Client: My target is the transcriptional regulator MraZ from Planctomycetia. The site mixes greasy leucines and aromatic rings with acids and arginines. How does a binder cover the hydrocarbon without stranding a charge? I am starting from a 67-residue minibinder.

Target sequence: MLFLGKSEHTIDEKLRLSIPARYRLAGPSAEEPAPPMTWVGIALEGGPLRLYREEDFAKLSERYQDGLLQSADVARAELDLYSSAELLRMDGGGRVTLSRDMMDTAGLGRAVVVAGAKSRLEVWDKARWDAEEQSRRGRVRELITRPEGLGRG

Starting binder: DEEFEFASSPSEMARRVLRAILRGARRAAEDGDDEEAAEALRSAANFLLFLRDIFGEDVILEALRSQ

Predicted starting complex, target first:
Amino acid sequence: MLFLGKSEHTIDEKLRLSIPARYRLAGPSAEEPAPPMTWVGIALEGGPLRLYREEDFAKLSERYQDGLLQSADVARAELDLYSSAELLRMDGGGRVTLSRDMMDTAGLGRAVVVAGAKSRLEVWDKARWDAEEQSRRGRVRELITRPEGLGRG
Amino acid sequence: DEEFEFASSPSEMARRVLRAILRGARRAAEDGDDEEAAEALRSAANFLLFLRDIFGEDVILEALRSQ
Repeated sequence: MLFLGKSEHTIDEKLRLSIPARYRLAGPSAEEPAPPMTWVGIALEGGPLRLYREEDFAKLSERYQDGLLQSADVARAELDLYSSAELLRMDGGGRVTLSRDMMDTAGLGRAVVVAGAKSRLEVWDKARWDAEEQSRRGRVRELITRPEGLGRG
Repeated sequence: DEEFEFASSPSEMARRVLRAILRGARRAAEDGDDEEAAEALRSAANFLLFLRDIFGEDVILEALRSQ
């Protein structure tokens, strides 16, 4: 599924985050309810929180096969990845409930930005998002104001 | 030893896997045990490609910058 755009949200006191309606699956017809959605949330230090549809993450995991014995470094990286992942079931109101640990690890306050990142959603702390956006604007302005206009790149 | 075992960044994970690849390649060259070294290298490369698929191509590029 292709995820585009961004929107600002507030995580409530019960740690619920609304998934924007444009990212939710529609039912097979107007008369049948949409299928329930489950997300894989991956929280790594410094964020953002990454959300994948369970089906999409499962397809990625199937391509990676656990073969014979792995090196200790690979086994540790694998543990770090999967231990930072949680299944998040979307409720009837289109919300997922985050854990306190997931929010703390990803550095999320209550004010967040939910952004589409092609194959995943990213949940950013609002203040951090704004700081990153300022850096991106500065980078774009630098590219536009380069001497000789277009350049070679 | 690392304080961030369970909360590593995507690029840090990729760096650990890259380090495993380089160490395994050196051992294979020194010890001559091709089958175990080849399997370890294949496993590490497969996991690195998995990290790329999850986090995007930039995770590998960023990990390479700090060699």

Consultant: We can examine that through substitutions in the binder, comparing each design with the parent, meaning the best so far. Every structure and change in binding here is computed, and none is measured.

Client: Is the binder worse after Ala7Asp with Phe50Leu?

Consultant: No, it is predicted to bind better, and becomes the parent. On helix 2, Phe50 lies against the target's Leu60, Ser61, Tyr64, Leu81 and Tyr82, while leucine keeps only Leu60 and Tyr64. Loop residue 7 gives up a backbone hydrogen bond to target Glu45, and binder Arg19 gains a salt bridge to target Asp73. Neither substitution can take the credit alone.

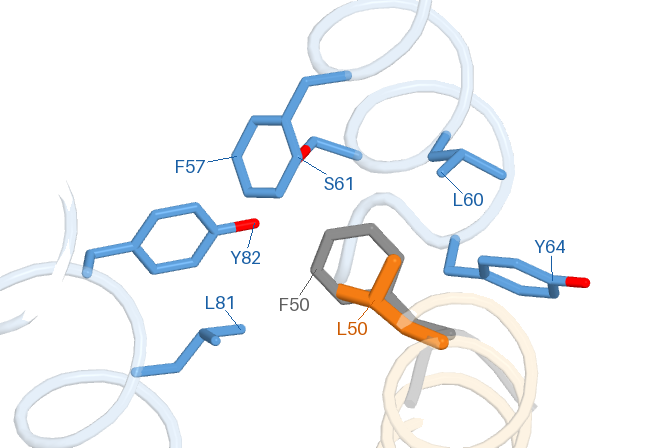
Phe50Leu, with the old side chain gray, the new one orange and target residues blue, including Leu60, Tyr64 and Leu81. These views use one predicted model apiece and draw its polar contacts as dashes; some don't hold up in repeat predictions, and the text doesn't count them.

Client: Is Arg16Lys with Ala44Gly bad news?

Consultant: Yes, predicted binding suffers, so the parent stays. Arg16, on helix 1, rests against the target's Asp73 and Arg76, whereas lysine forms a salt bridge with Asp80. Binder position 44 only grazes target Val74 either way. Lost arginine packing or a helix loosened by glycine could be responsible.

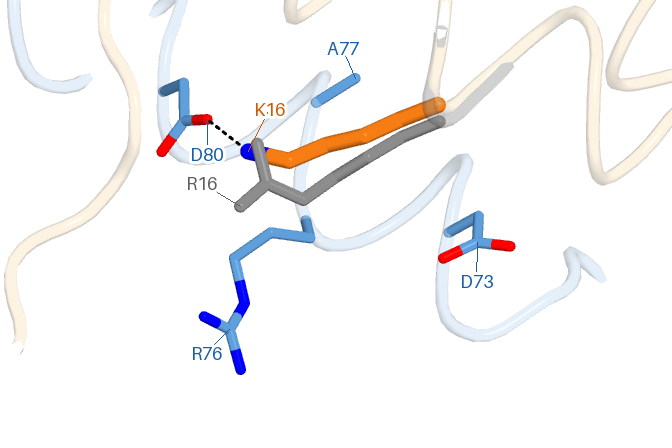
Arg16Lys beside target Asp73, Arg76 and Asp80.

Client: Does Phe47His with Asp53Met bind more tightly or more loosely?

Consultant: Far more loosely, by prediction, with no reliable placement on the target. In the parent, Phe47 on helix 2 nestles among the target's Val74, Ala77, Glu78 and Leu81, and Asp53 bonds with its Arg63 and Tyr64. A polar ring may suit that largely greasy patch poorly, and methionine cannot replace the salt bridge.

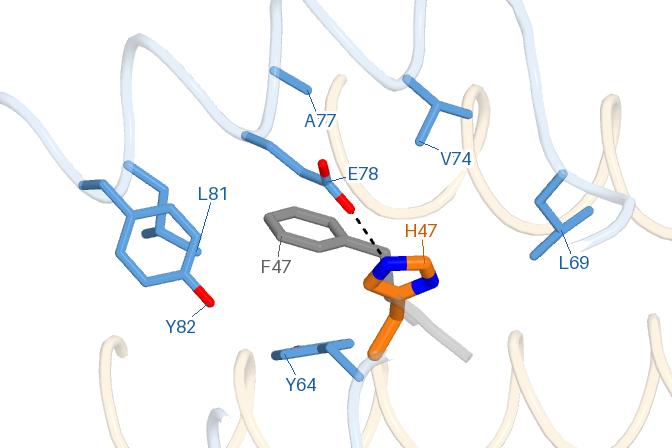
Phe47His among target Val74, Ala77, Glu78 and Leu81.

Client: How would Phe6Leu change the interaction?

Consultant: It likely wouldn't, in the model, and is not kept. This loop phenylalanine only brushes the target's Arg76 and Asp80, and leucine brushes Asp80, so little seems at stake.

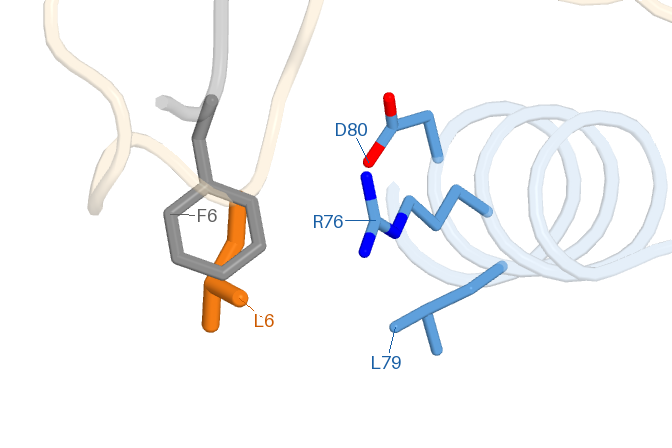
Phe6Leu near target Arg76, Leu79 and Asp80.

Client: Does Glu5Arg with Arg16Phe compromise recognition?

Consultant: Yes, predicted recognition declines. Loop residue 5 loses its backbone hydrogen bond to target Arg76. Phe16 still lies against that arginine but leaves Asp73, which also loses its salt bridge from binder Arg19. Removing the repulsion between arginines is apparently not enough to offset these losses.

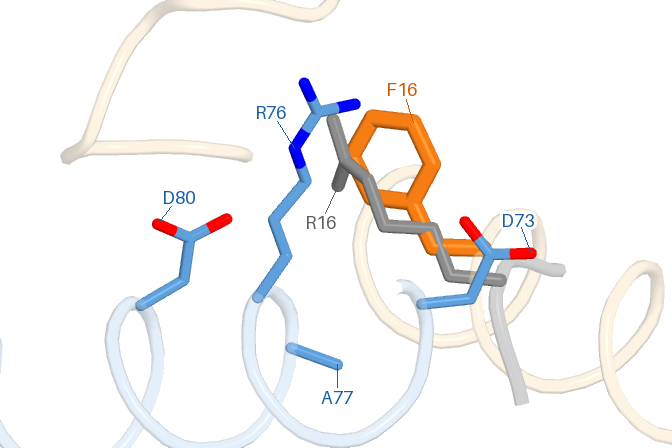
Arg16Phe beside target Asp73, Arg76 and Asp80.

Client: Is the binder worse after Phe6Trp?

Consultant: No, it is expected to bind about the same, and the parent stands. The bigger ring finds no lasting contact in place of phenylalanine's faint ones, again suggesting that this position contributes little.

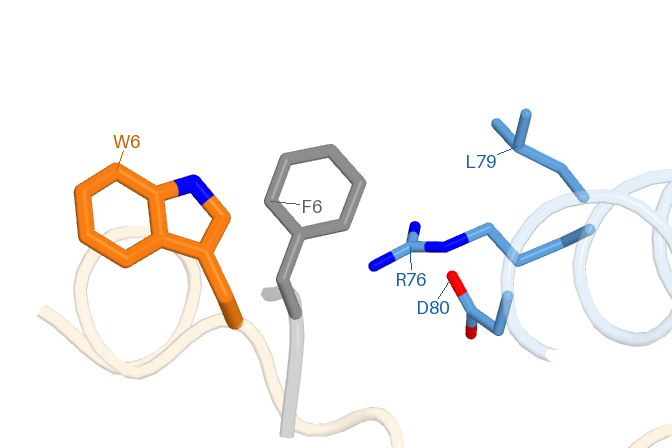
Phe6Trp near target Arg76, Leu79 and Asp80.

Client: Is Glu5Pro with Arg16Asp bad news?

Consultant: Yes, computed binding falls. Asp16 makes a salt bridge with target Arg76, but sits close to the target's Asp73 and Asp80, so one attraction may come at the price of repulsion on either side. Pro5 also loses the backbone bond to Arg76, which leaves the cause uncertain.

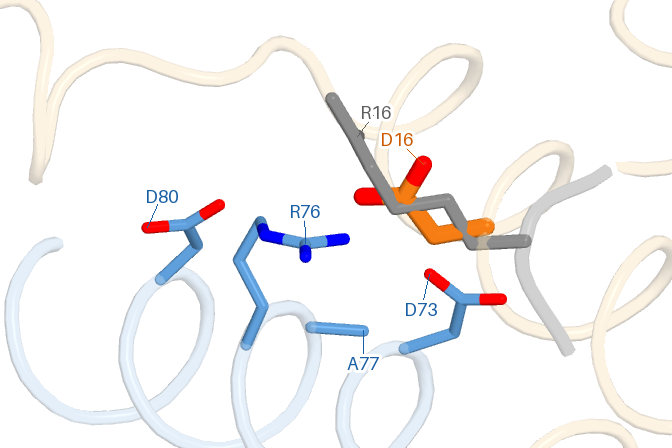
Arg16Asp beside target Asp73, Arg76 and Asp80.

Client: Does Asn46Trp bind more tightly or more loosely?

Consultant: More loosely, the prediction says. Asn46, on helix 2, touches target Tyr64. Tryptophan adds packing and a backbone hydrogen bond at target Arg63, but the binder's Leu49 loses its contact with Tyr64, and Asp53 its hydrogen bond there. The bulky ring seems to disturb its neighbours.

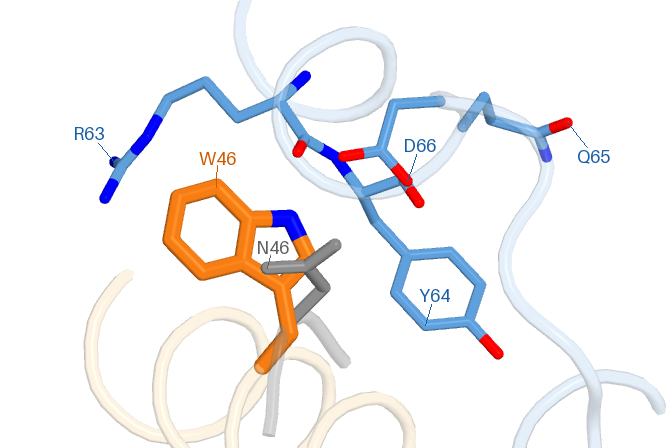
Asn46Trp beside target Arg63, Tyr64 and Asp66.

Client: How would Ala40Lys change the interaction?

Consultant: It is predicted to strengthen it, and this design becomes the parent. Ala40, on helix 2, makes no lasting contact, while lysine lies along the target's loop at Leu69 and Gln70. No salt bridge appears, so the benefit plausibly comes from the reach of its hydrocarbon stem.

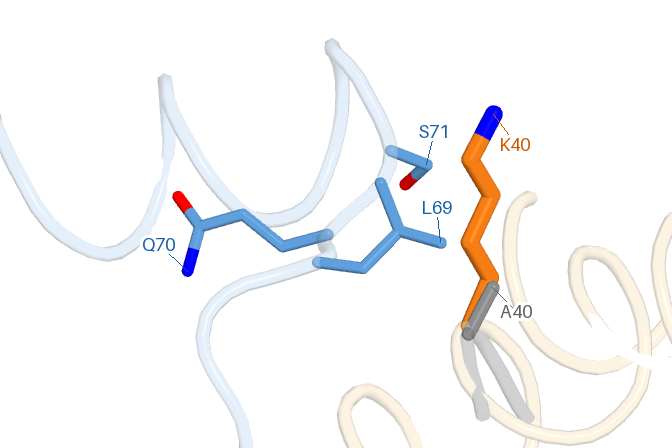
Ala40Lys beside target Leu69, Gln70 and Ser71.

Client: Does Leu49Phe with Phe55His compromise recognition?

Consultant: Yes, severely: the prediction gives no dependable complex. Both sit on helix 2, where Leu49 leans on target Tyr64 and Phe55 covers the target's Ile42, Leu44 and Leu81. Histidine may be too polar for that cluster, though crowding by Phe49 could also matter.

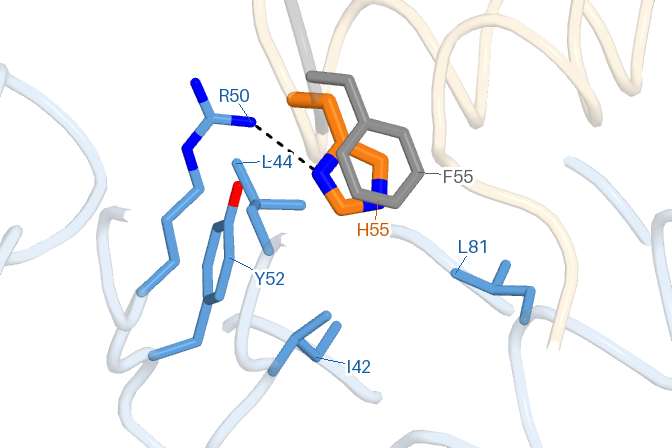
Phe55His among target Ile42, Leu44, Arg50 and Leu81.

Client: Is the binder worse after Glu39Gln?

Consultant: No, it is predicted to bind better, and is the new parent. Glu39, on helix 2, simply touches target Leu69. Glutamine also reaches Leu68 and hydrogen bonds to the Leu69 backbone, while binder Lys40 extends to target Ser71. An amide can donate a hydrogen bond where a carboxylate cannot, and is probably easier to lodge beside leucines.

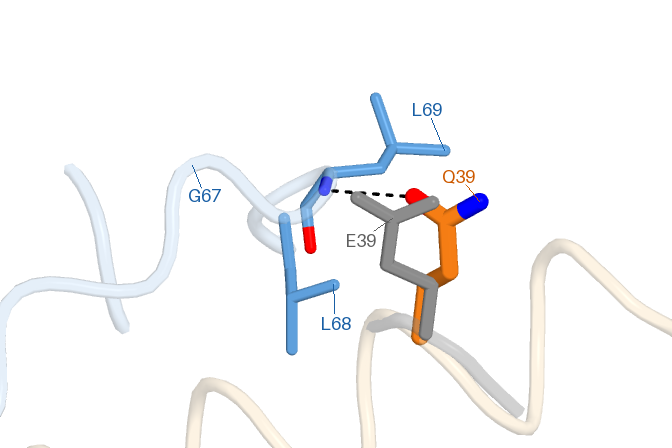
Glu39Gln beside target Gly67, Leu68 and Leu69.

Client: Is Ser8Ile bad news?

Consultant: No, it is neutral in the model, and is not carried forward. At the start of helix 1, serine touches target Asp80 and isoleucine touches Ser84 instead, seemingly an even trade.

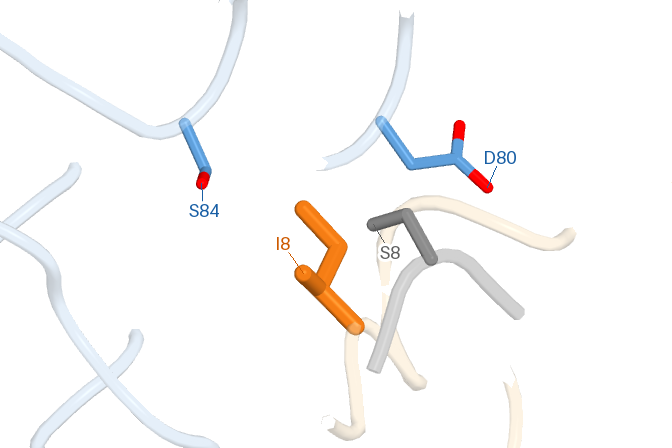
Ser8Ile near target Asp80 and Ser84.

Client: Does Phe47Glu with Phe55Met bind more tightly or more loosely?

Consultant: Much more loosely, as predicted, and no trustworthy arrangement emerges. Both rings normally meet target Leu81. Glutamate would bring a charge into a greasy patch beside target Glu78, and methionine may cover the target's Ile42 and Leu44 less well. Their shares of the loss cannot be separated.

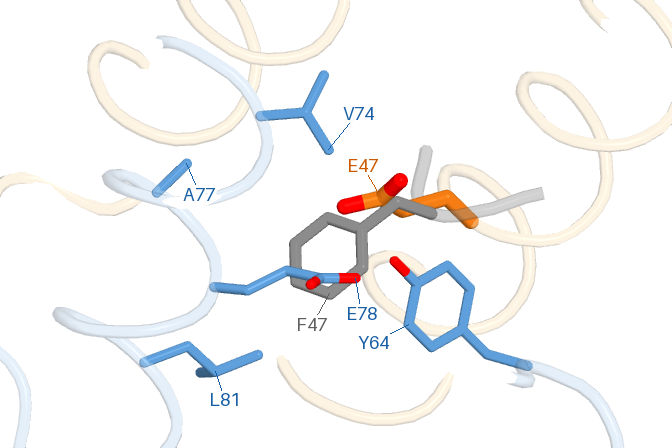
Phe47Glu among target Val74, Ala77, Glu78 and Leu81.

Client: How would Asn46Ile with Leu50Ile change the interaction?

Consultant: It would weaken it greatly, by prediction, leaving the binder's position uncertain. In this parent, Asn46 hydrogen bonds to target Asp66, which isoleucine's side chain cannot do. Leu50 meets the target's Leu60 and Tyr64, and branching nearer the backbone might spoil that fit or strain the helix.

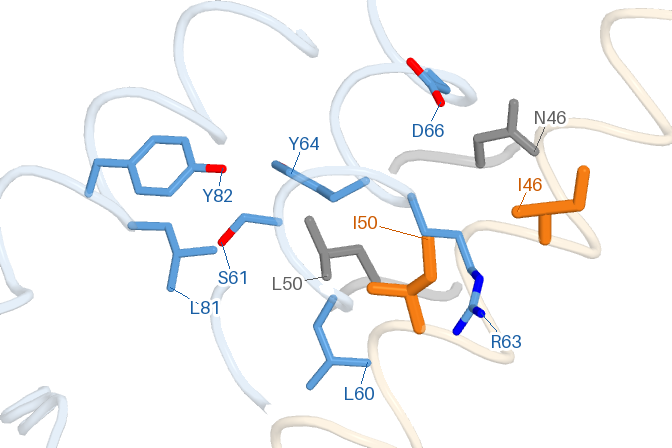
Leu50Ile and Asn46Ile near target Leu60, Tyr64 and Asp66.

Client: Does Glu36Asp compromise recognition?

Consultant: No, predicted recognition is about the same, so glutamate stays. Either acid at this helix 2 position rests on target Leu69, and shortening it seems to cost little.

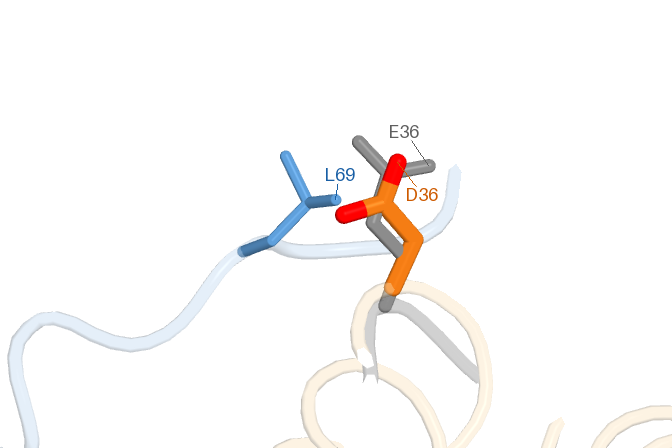
Glu36Asp beside target Leu69.

Client: Is the binder worse after Arg16Asn with Leu50Met?

Consultant: Yes, it is predicted to bind far worse. Asn16 only skims the target's Asp73 and Arg76, where arginine lies firmly against them. Met50 keeps target Tyr64 but exchanges Leu60 for Ser61. Both changes plausibly thin the packing.

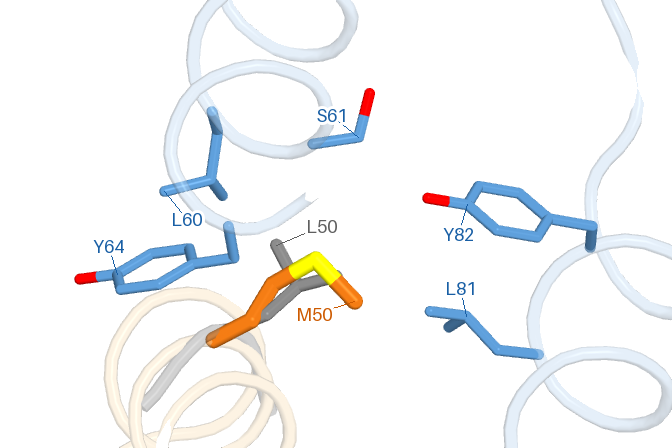
Leu50Met near target Leu60, Ser61 and Tyr64.

Client: Is Ala44Asp bad news?

Consultant: Yes, modelled binding suffers. Alanine, on helix 2, scarcely reaches target Val74, while aspartate presses against it and hydrogen bonds to Ser71. However, binder Gln39 loses target Leu68 and its bond to the Leu69 backbone, and binder Arg16 exchanges target Arg76 for Asp80. The new bonds appear to displace more useful contacts.

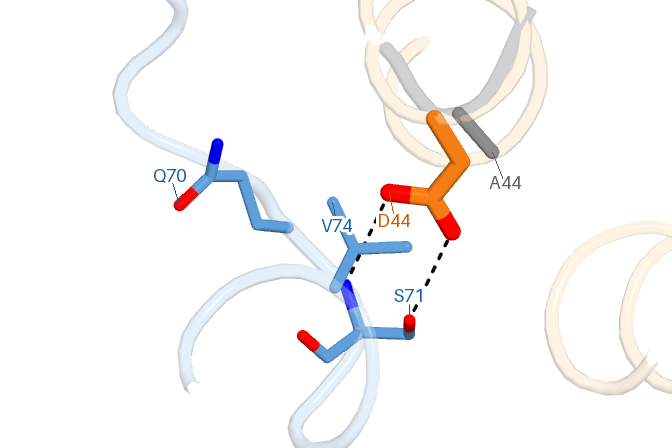
Ala44Asp beside target Gln70, Ser71 and Val74.

Client: Does Phe47Trp bind more tightly or more loosely?

Consultant: Far more loosely, the model suggests, with no convincing bound position. This substitution stands alone, so it implicates position 47 directly. The space among the target's Val74, Ala77, Glu78 and Leu81 seems to suit phenylalanine's shape and reject even another aromatic ring.

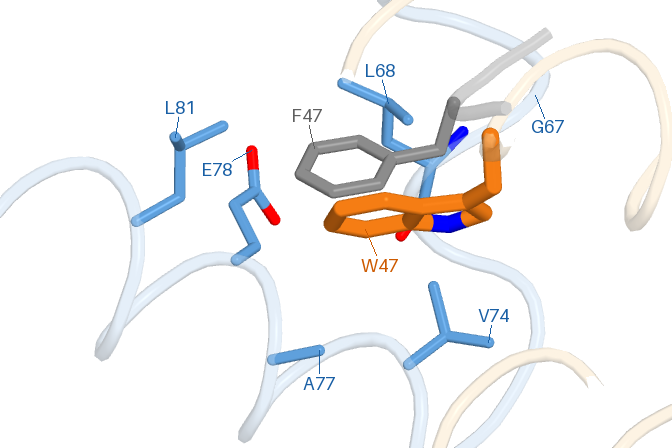
Phe47Trp among target Val74, Ala77, Glu78 and Leu81.

Client: How would Glu3Asp with Pro10Ala change the interaction?

Consultant: It is expected to strengthen it, and both are kept. Loop residue 3 has no lasting contact either way, and Ala10, on helix 1, touches target Leu44 less than proline does. The gains lie nearby: binder Asp7 forms a salt bridge with target Arg50 and a backbone hydrogen bond with Gly46, and binder Ser8 bonds to the backbone of target Glu45. Removing proline may let this stretch settle differently, but the pair is not separated.

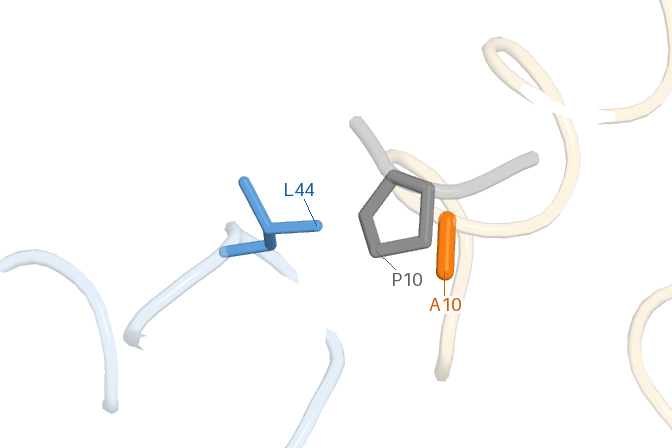
Pro10Ala beside target Leu44.

Client: Which design is best overall?

Consultant: That one, predicted to bind far better than the start, with a confidently modelled interface. It carries Glu3Asp, Ala7Asp, Pro10Ala, Glu39Gln, Ala40Lys and Phe50Leu.

Final binder: DEDFEFDSSASEMARRVLRAILRGARRAAEDGDDEEAAQKLRSAANFLLLLRDIFGEDVILEALRSQ

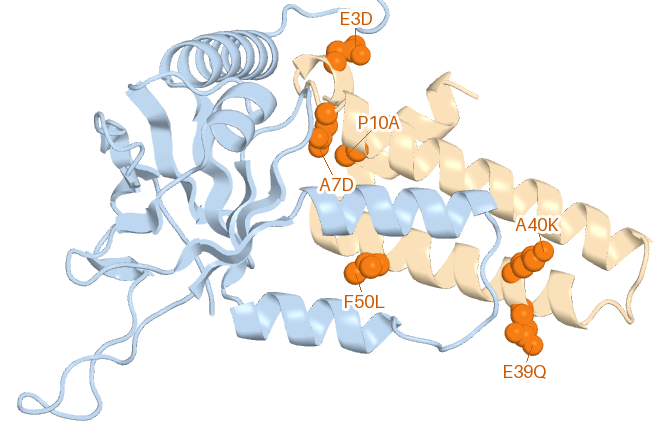
The whole final complex, with the target pale blue, the binder pale orange and side chains that differ from the start as orange spheres.

Client: So what does this target want from a binder?

Consultant: The predictions favor a hydrophobic core, with the binder's Phe47, Ile54, Phe55 and Met13 around target Leu81, and Leu50 against target Leu60 and Tyr64. The evidence for an exact side chain is clearest at Phe47. That for Leu50, Phe55 and Arg16 comes only from paired substitutions, and Ile54 and Met13 are never varied.

Around the core, they favor a long side chain at binder position 40 and a neutral amide at 39, both against the target's Leu69 loop. The best design also sets its Arg16 against target Asp73, Asn46 against Asp66, Asp53 against Tyr64 and Asp7 against Arg50. Binder positions 6, 8 and 36 tolerate the changes tried.

They argue against extra bulk at binder positions 46 and 47, an acid at 44 and, less certainly, polar replacements for the core rings. A new hydrogen bond or salt bridge is not enough in these predictions if it costs the contacts around it.